A nanobody against a Halobacteriovorax marinus acetyltransferase

The target, an acetyltransferase from Halobacteriovorax marinus: MDLKISKSFNQNAIATLYKNKHDLKLAFPSAKYPVDMKDWHDWIEKTESENFSLLWENKDGFISHLAIKSFREKPGIVYLCFFIIDEKYRGKGLSSKILDDAYRFVREELSKSELWLVVDPKNKKAFNIYLNEGFKVIDEREAGLRMMKQL

The starting nanobody: QVQLVESGGGSVQAGGSLRLSCAASGSLKSFLQVGWFRQAPGKEREGVAALFTVGDFTYYADSVKGRFTVSLDNAKNTVYLQMNSLKPEDTALYYCAAGRVRPTRRLEEEDADYWGQGTQVTVSA

Predicted structure:
């Protein structure tokens, strides 16, 4: 599987990966369902941060996607957002390999050492993945638990 | 929008050198890759060399490593490909390309958004 990096979202990838309403609501609660690319374009084009789309694919289609948000005014703060693995690739142990690629991008290309995220604690699968990846709960936000991993 | 115009192609004997230039008529700031592809007769277009604008990385195809160098002159908004120790198998139409998608393994045609017209390089034995 190949990682591709962009400053914009691939419309076909987002529509394909988020065909399930529950998955979309977990990742991007304020976004419209079915996928409305205006929500995604508005998010990635915000000027307070430098934002990246990370897309994993193979010859058969899209495997996984996440976004990286690197705040301009808060040096050292980078967020992992919108993490999803396509349904047919779930339960195959791919999350660790995908996240390792993201850690390398943040550490080596963005030169940042802390990766943050917010997860709904009711999303037990994602929360457990992040715990197993070495993320630690830092505090509580309106949207869920804020976690951080030292890279 | 950006327009890409290649120059510097020509004929040279094996062992020679050429420098290709790619002048951009617009900003390259929004792109994650800028570089060079080539297409030899009867073959698919392949990635040759590129600058990746995040992390300051360069890409070279295995067939050109150590012989070709890609560089950017920000003042002239121009990308260069210095080609040394040229071989007959380097004969191809060379294209400048820029893309908003950056690959992590190899250059792919589908990741480039803007293309030049191409400049011919012919290397005789």
């Amino acid at each position: 599987m190949d990682l591709k990096i962009s400053k914009s979202f691939n419309q076909n990838a987002i529509a394909t990966l988020y065909k399930n309403k529950h998955d979309l609501k977990l990742a991007f609660p304020s976004a419209k369902y079915p996928v409305d690319m205006k929500d995604w374009h508005d998010w990635i084009e915000k000027t307070e941060s430098e934002n990246f789309s990370l897309l994993w694919e193979n010859k058969d289609g899209f495997i996984s996607h996440l976004a990286i948000k690197s705040f301009r005014e808060k040096p050292g703060i980078v967020y992992l957002c919108f993490f999803i693995i396509d349904e047919k690739y779930r339960g195959k142990g791919l999350s660790s390999k995908i996240l390792d690629d993201a850690y390398r991008f943040v550490r080596e290309e963005l030169s940042k050492s802390e990766l943050w995220l917010v997860v709904d604690p009711k999303n037990k699968k994602a929360f457990n993945i992040y715990l197993n990846e070495g993320f630690k709960v830092i505090d509580e936000r309106e949207a869920g638990l804020r976690m951080m991993k030292q890279l | 929008q950006v327009q890409l115009v290649e120059s510097g192609g020509g004929s040279v004997q094996a062992g020679g050198s050429l420098r290709l230039s790619c002048a951009a008529s617009g900003s390259l700031k929004s792109f994650l890759q800028v570089g060079w592809f080539r297409q030899a007769p009867g073959k698919e277009r392949e990635g040759v060399a590129a600058l990746f604008t995040v992390g300051d990385f360069t890409y070279y195809a295995d067939s050109v490593k150590g012989r070709f160098t890609v560089s950017l002159d920000n003042a002239k908004n121009t990308v260069y490909l210095q080609m040394n120790s040229l071989k007959p198998e380097d004969t191809a139409l060379y294209y400048c390309a820029a893309g908003r998608v950056r690959p992590t393994r190899r250059l792919e045609e589908e990741d480039a958004d803007y293309w030049g017209q191409g400049t011919q390089v012919t290397v005789s034995a």

We number residues sequentially along each chain, without an antibody numbering scheme. All structures and binding outcomes here come from computation, and none has been measured.

The site centers on the target's N-terminal strand, Asp2 to Ser6. The nanobody's CDR3 runs along it, hydrogen bonding to its backbone and offering opposite charges to Asp2 and Lys4. Leu32 of CDR1 rests on target Ile5, Ser6 and Lys7, while CDR2 meets target Phe52, on another strand, and Glu109, on a helix. This design is the current lead as we begin.

Round 1. K29R/V54I/R100T/E108D is strongly disfavored by the calculation, and no reliable pose emerges. In the lead, binder Val54 sits against target Phe52 and Glu109, Arg100 bonds through its backbone to target Ser6, and binder Glu108 pairs with target Lys4. Binder Lys29 has no steady partner. A shorter aspartate may miss Lys4, but we cannot separate the four effects.

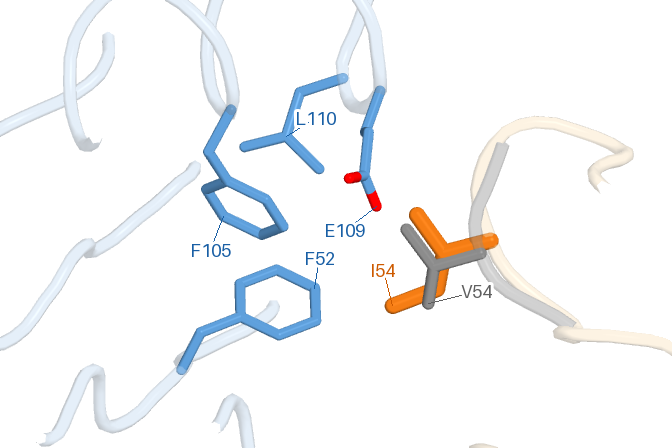
V54I near target Phe52, Phe105, Glu109 and Leu110, with the old side chain gray, the new one orange and target residues blue. The close-ups each come from a single predicted structure, whose polar contacts are dashed; the text follows the consensus of the predictions, so the two can differ.

Round 2. With Q33A/V54I/P103S/A112V, predicted affinity falls sharply and the placement becomes uncertain. Binder Gln33 and Ala112 have no lasting contacts in the lead, and Pro103 only grazes target Leu3 and Lys4. Isoleucine at 54 is shared with round 1 and might fit poorly against target Phe52, though altered loop shape is also possible.

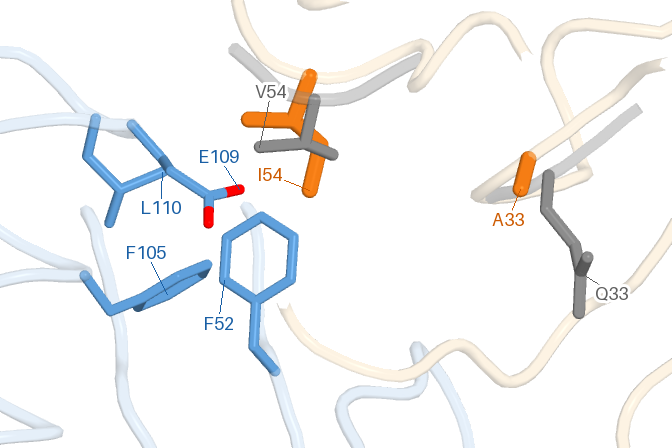
V54I and Q33A, with target Phe52, Phe105, Glu109 and Leu110.

Round 3. L32R/F57T/E110R/D111N is expected to be a much weaker binder, without a dependable pose. Binder Glu110 and Asp111 both form salt bridges with target Lys4; now one is positive and the other neutral. Arg32 also brings charge where leucine lay beside target Lys7, and Thr57 replaces a ring resting on target Glu109. Repulsion from the lysines is a plausible cause.

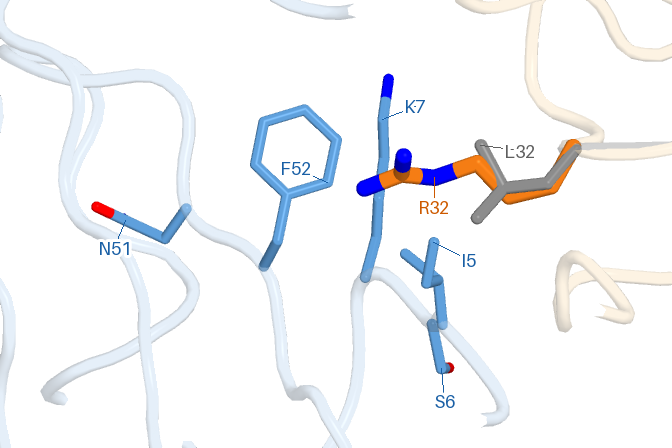
L32R overlaid on the earlier pose, with target Ile5, Ser6, Lys7, Asn51 and Phe52.

Round 4. For V54N/V101I/E108D/D111Q, the calculation shows a steep loss and settles on no clear complex. Three of these binder positions surround target Lys4: the valine against it grows, one acidic partner shortens and another loses its charge. Asn54 meanwhile offers a polar amide to target Phe52, which probably prefers a greasy neighbor.

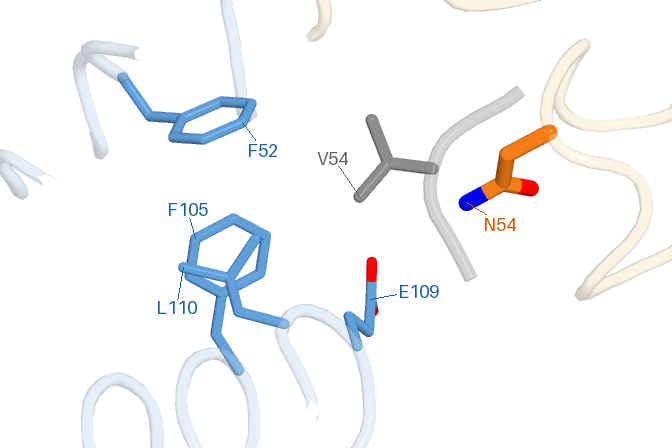
V54N overlaid on the earlier pose, with target Phe52, Phe105, Glu109 and Leu110.

Round 5. L32M/G55A/R100S/R102Y brings a large fall in predicted affinity, with no trustworthy pose. Binder Arg102 links two parts of the site, pairing its backbone with target Ile5 and its charge with Glu109. Tyrosine cannot supply that charge. The other substitutions alter binder residues beside target Ser6, Lys7 and Glu109, so the cost may be shared.

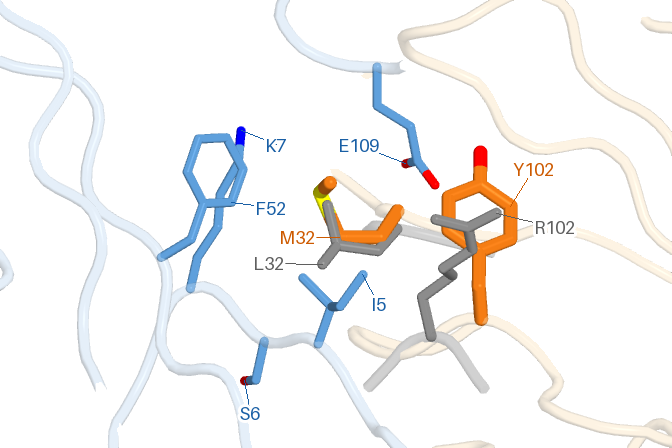
L32M and R102Y overlaid on the earlier pose, with target Ile5, Ser6, Lys7, Phe52 and Glu109.

Round 6. The calculation heavily disfavors G55D/R102K/R105K/E108N and leaves its binding mode unresolved. The new lysines keep their charge, but lack the reach and forked hydrogen bonding of the arginines that engage target Glu109 and Asp2. Binder Asp55 puts an acid near target Glu109, and Asn108 gives up a salt bridge to target Lys4. Any of these could contribute.

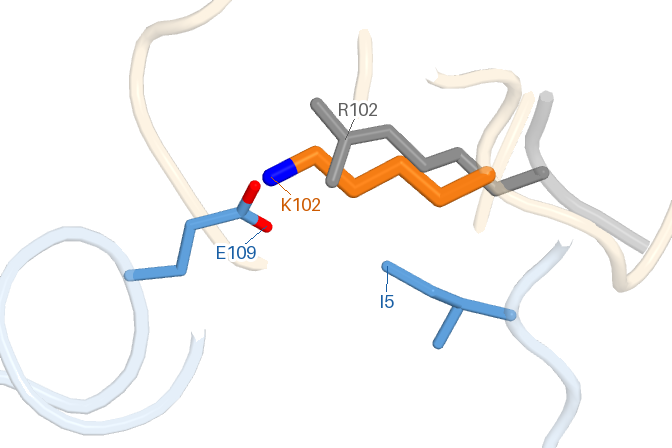
R102K overlaid on the earlier pose, with target Ile5 and Glu109.

Round 7. G55N/R100E/V101L/T104F is expected to bind far more weakly, and cannot be placed with confidence. Binder Thr104 hydrogen bonds to the backbone of target Leu3 while nestling against Leu3 and Ile5. Phenylalanine lacks the hydroxyl and needs much more room. It arrives with a charge reversal at 100 and larger residues at 55 and 101, so its own share is unknown.

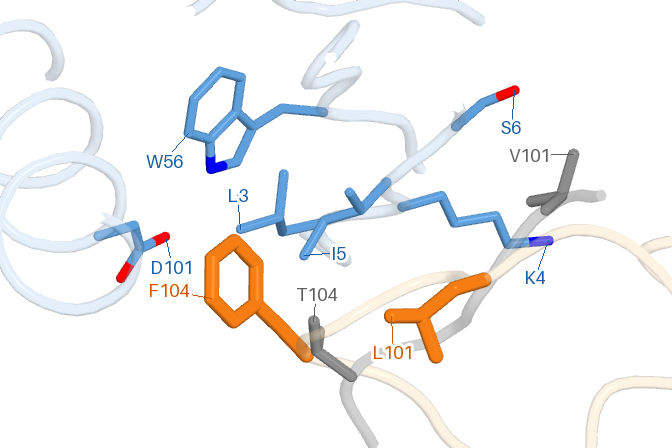
T104F and V101L overlaid on the earlier pose, with target Leu3, Lys4, Ile5, Ser6, Trp56 and Asp101.

Round 8. Predicted affinity drops steeply for L32N/T104V, and the pose is unreliable. Valine is nearly threonine's shape, but its side chain cannot hydrogen bond to target Leu3. Asparagine at binder 32 replaces the hydrophobic cover over target Ile5. At least one of these two features seems to matter, although the pair does not tell us which.

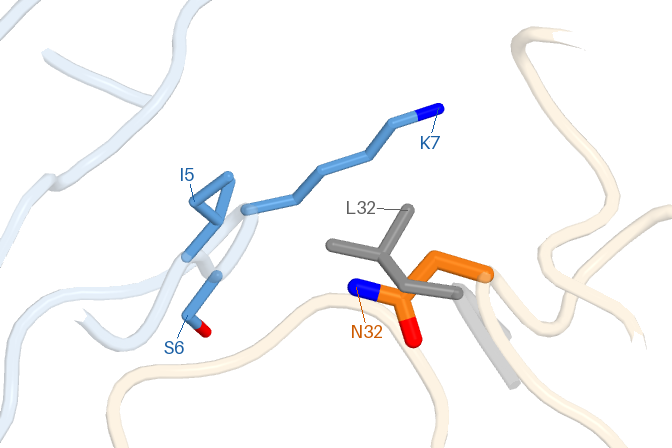
L32N overlaid on the earlier pose, with target Ile5, Ser6 and Lys7.

Round 9. R100G/R102L/R105Q/E108Y is expected to be a far weaker binder, with no convincing placement. The binder loses the charges that pair with target Glu109, Asp2 and Lys4, and glycine may loosen the backbone that bonds to target Ser6. On so charged a surface, that probably leaves little to hold CDR3 in register.

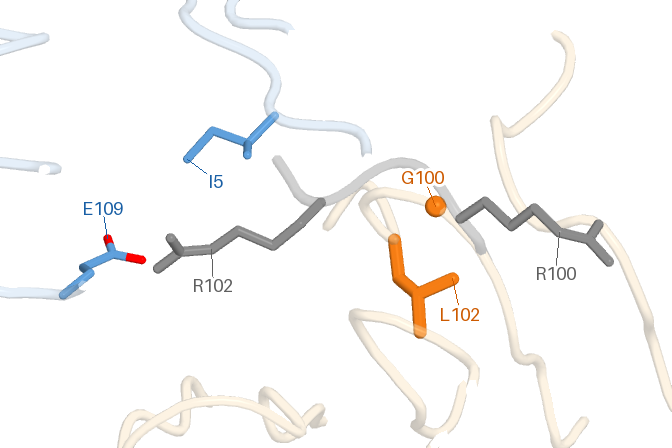
R102L and R100G overlaid on the earlier pose, with target Ile5 and Glu109.

Round 10. F57V/R100S/T104N/D111E is disfavored by a wide margin, and the calculation finds no firm pose. Binder Asn104 can still hydrogen bond, but lacks the branched shape with which threonine fits target Leu3 and Ile5. Glu111 lengthens a partner of target Lys4, while positions 57 and 100 shrink. Keeping polarity and charge at 104 and 111 is not enough in this combination.

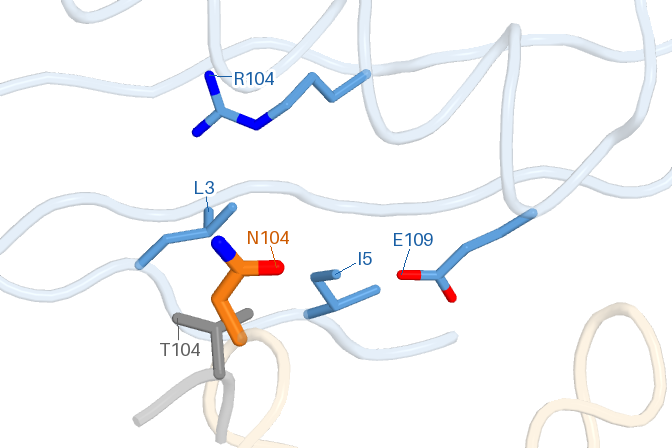
T104N with target Leu3, Ile5, Arg104 and Glu109.

Round 11. With V54H/T104W/E108Y/D111Q, predicted affinity falls a long way and the complex is poorly defined. Tryptophan puts a large ring where binder Thr104 tucks against the target strand, and histidine adds a polar ring beside target Phe52. Binder 108 and 111 both lose the charge that serves target Lys4. Crowding and lost salt bridges are each reasonable suspects.

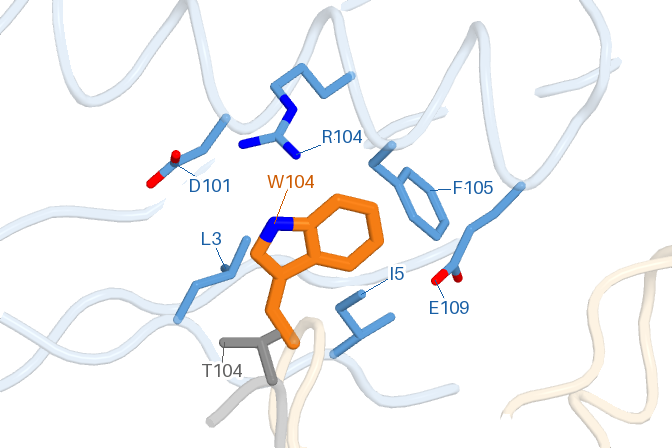
T104W with target Leu3, Ile5, Asp101, Arg104, Phe105 and Glu109.

Round 12. V54H/E108D is also strongly disfavored in the calculation, again without a secure pose. Binder Thr104 and Asp111 are intact here, so these two substitutions together suffice. Histidine may suit target Phe52 poorly, or aspartate may fall short of target Lys4. Both have appeared before, but neither alone.

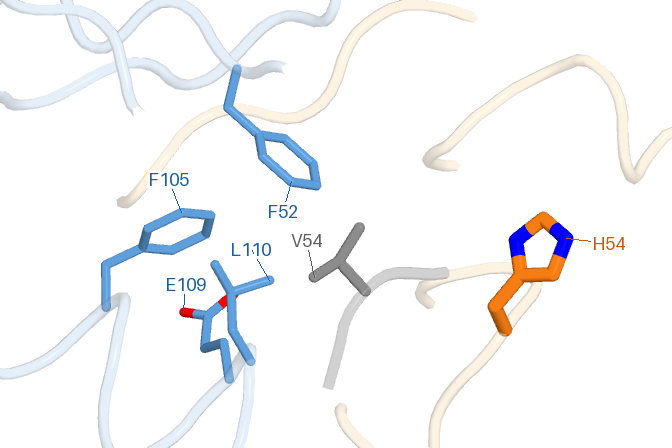
V54H overlaid on the earlier pose, with target Phe52, Phe105, Glu109 and Leu110.

Round 13. From G55L/F57Y/V101L/E110I we expect a much weaker binder, whose position remains in doubt. Binder residues 55 and 57 both grow beside target Glu109. At target Lys4, the neighboring valine lengthens and binder Glu110 gives up its salt bridge. Added hydrophobic bulk may be a poor exchange around these charged side chains.

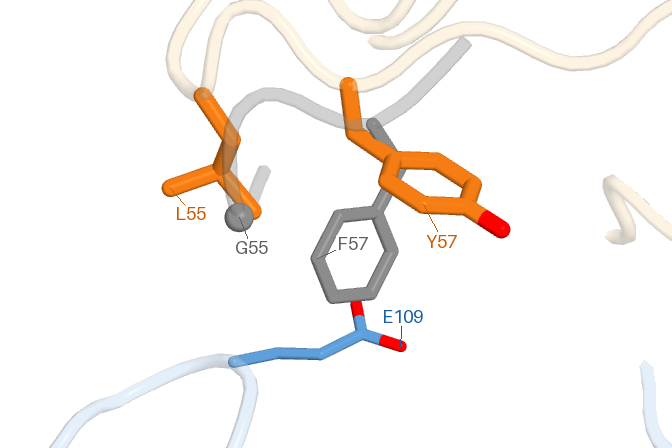
F57Y and G55L overlaid on the earlier pose, with target Glu109.

Round 14. S30N/V101T raises predicted affinity and becomes the current lead. Binder Thr101 keeps valine's shape and its contact with target Lys4, and now also touches and hydrogen bonds to Ser6. Next door, binder Arg100 gains hydrogen bonds to the backbone of target Lys7 and a salt bridge to Glu45, although binder Arg105 loses its bridge to target Asp2. Binder Asn30 only brushes target Lys7, so the new hydroxyl is the likelier explanation, though it is not tested alone.

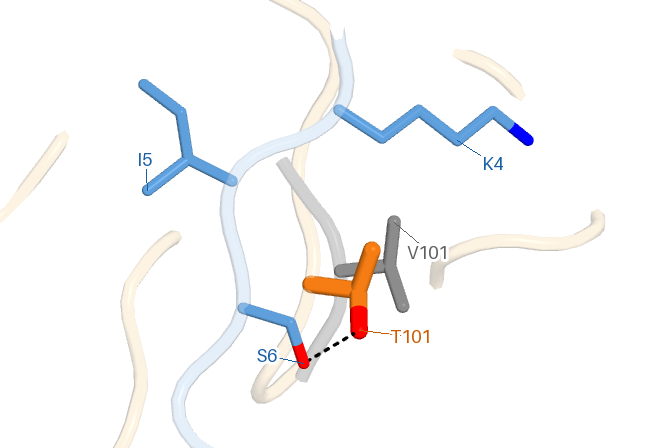
V101T with target Lys4, Ile5 and Ser6.

Round 15. Against this new lead, F57A/R100D is heavily disfavored by the calculation. Binder Asp100 keeps its backbone bonds to target Ser6 and Lys7, but loses arginine's side-chain bond to the Lys7 backbone and the salt bridge to Glu45. Ala57 no longer reaches target Glu109, and binder Gly55 loses a backbone bond to that residue. Binder Asn30 and Arg105 gain contacts with target Lys7 and Asp2, apparently too little to compensate.

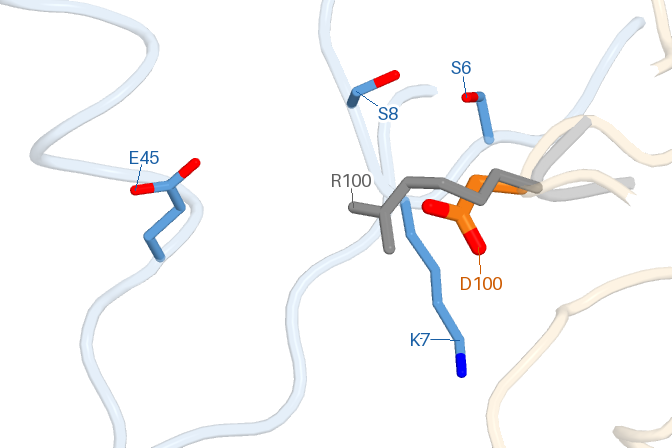
R100D with target Ser6, Lys7, Ser8 and Glu45.

Round 16. N30D/L32K/F57L/D111N sends predicted affinity sharply down, leaving no credible pose. Binder Lys32 replaces the leucine on target Ile5 with a positive charge near Lys7, and Asn111 drops a salt bridge to target Lys4, both echoing round 3. The substitutions at 30 and 57, beside target Lys7 and Glu109, may add to the loss.

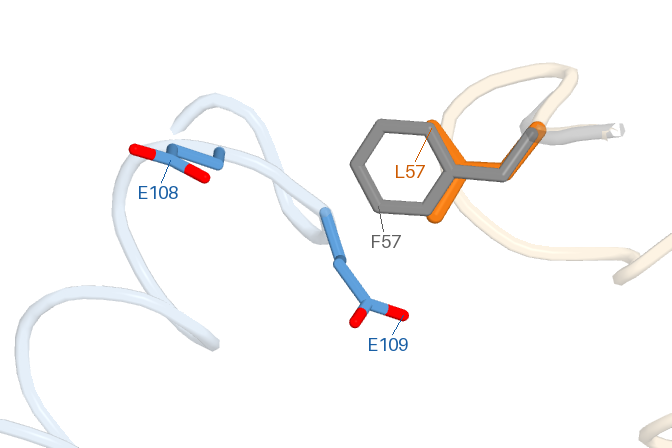
F57L overlaid on the earlier pose, with target Glu108 and Glu109.

Round 17. R102Y/P103I is expected to be a far weaker binder than the current lead. Binder Tyr102 keeps the backbone bond to target Ile5 and lies against it, but offers Glu109 a hydrogen bond in place of a salt bridge. Ile103 presses on target Asp2 and Lys4, and binder Arg106 gains a bridge to Asp2, while binder Glu108 loses its bridge to Lys4. The added packing seems not to repay the lost charge pairs.

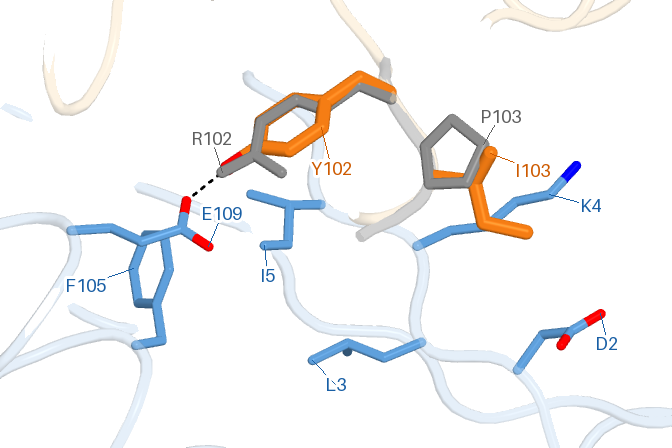
R102Y and P103I with target Asp2, Leu3, Lys4, Ile5, Phe105 and Glu109.

Round 18. F52N/V54L/G55N/P103S is strongly favored by the calculation and takes over as the current lead. Binder Leu54 keeps valine's contacts with target Phe52 and Glu109 and extends to Phe105. Binder Asn52 hydrogen bonds to target Glu109, which the phenylalanine never steadily touched, and Asn55 trades glycine's backbone bond for packing on Glu109, as binder Phe57 lets go of it. Ser103 still only skims the target strand, but binder Thr104 gains a backbone bond to target Leu3, and Arg105 and Arg106 both pair with target Asp2. G55N and P103S each appeared in a disfavored combination, so context probably matters, and no single substitution can take the credit.

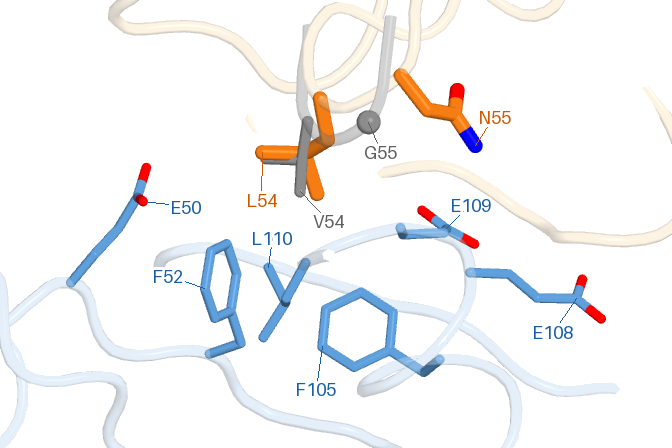
V54L and G55N with target Glu50, Phe52, Phe105, Glu108, Glu109 and Leu110.

This design is the best overall, carrying S30N/V101T and F52N/V54L/G55N/P103S. Its modelled interface is confident, and it is predicted to bind far more strongly than the start.

Its sequence: QVQLVESGGGSVQAGGSLRLSCAASGSLKNFLQVGWFRQAPGKEREGVAALNTLNDFTYYADSVKGRFTVSLDNAKNTVYLQMNSLKPEDTALYYCAAGRTRSTRRLEEEDADYWGQGTQVTVSA

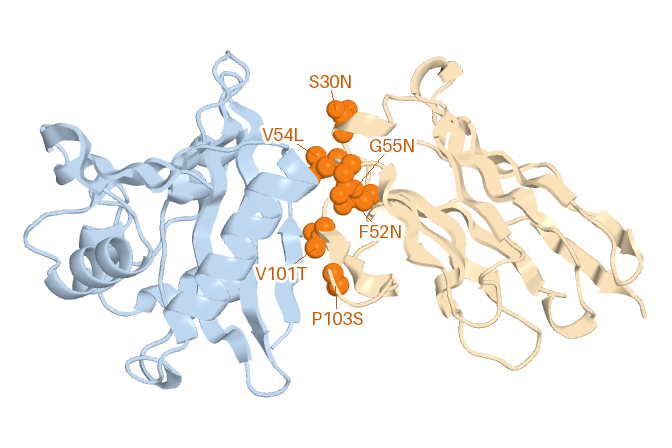
The final complex, target pale blue and binder pale orange, with side chains that differ from the start as orange spheres.

So what does this target want? The predictions favor a CDR3 that pairs with the backbone of target Leu3, Ile5 and Lys7, through binder positions 104, 102 and 100. They favor small hydroxyl side chains along that strand, Thr101 for target Ser6 and Thr104 for Leu3. Around it, they favor matched charges: binder Arg100 for target Glu45, Arg102 for Glu109, Arg105 and Arg106 for Asp2, and binder Glu108, Glu110 and Asp111 for Lys4.

From the other loops, the predictions favor leucine at 32 over target Ile5, leucine at 54 against target Phe52 and Phe105, and neutral amides at 52 and 55 beside target Glu109. They disfavor designs with polar or charged residues at 32, polar ones at 54, replacements for Thr104, or shortened, neutralized or reversed partners for the target's charges. Every substitution here comes in combination, so these preferences are inferences about a pattern and remain open for any single position.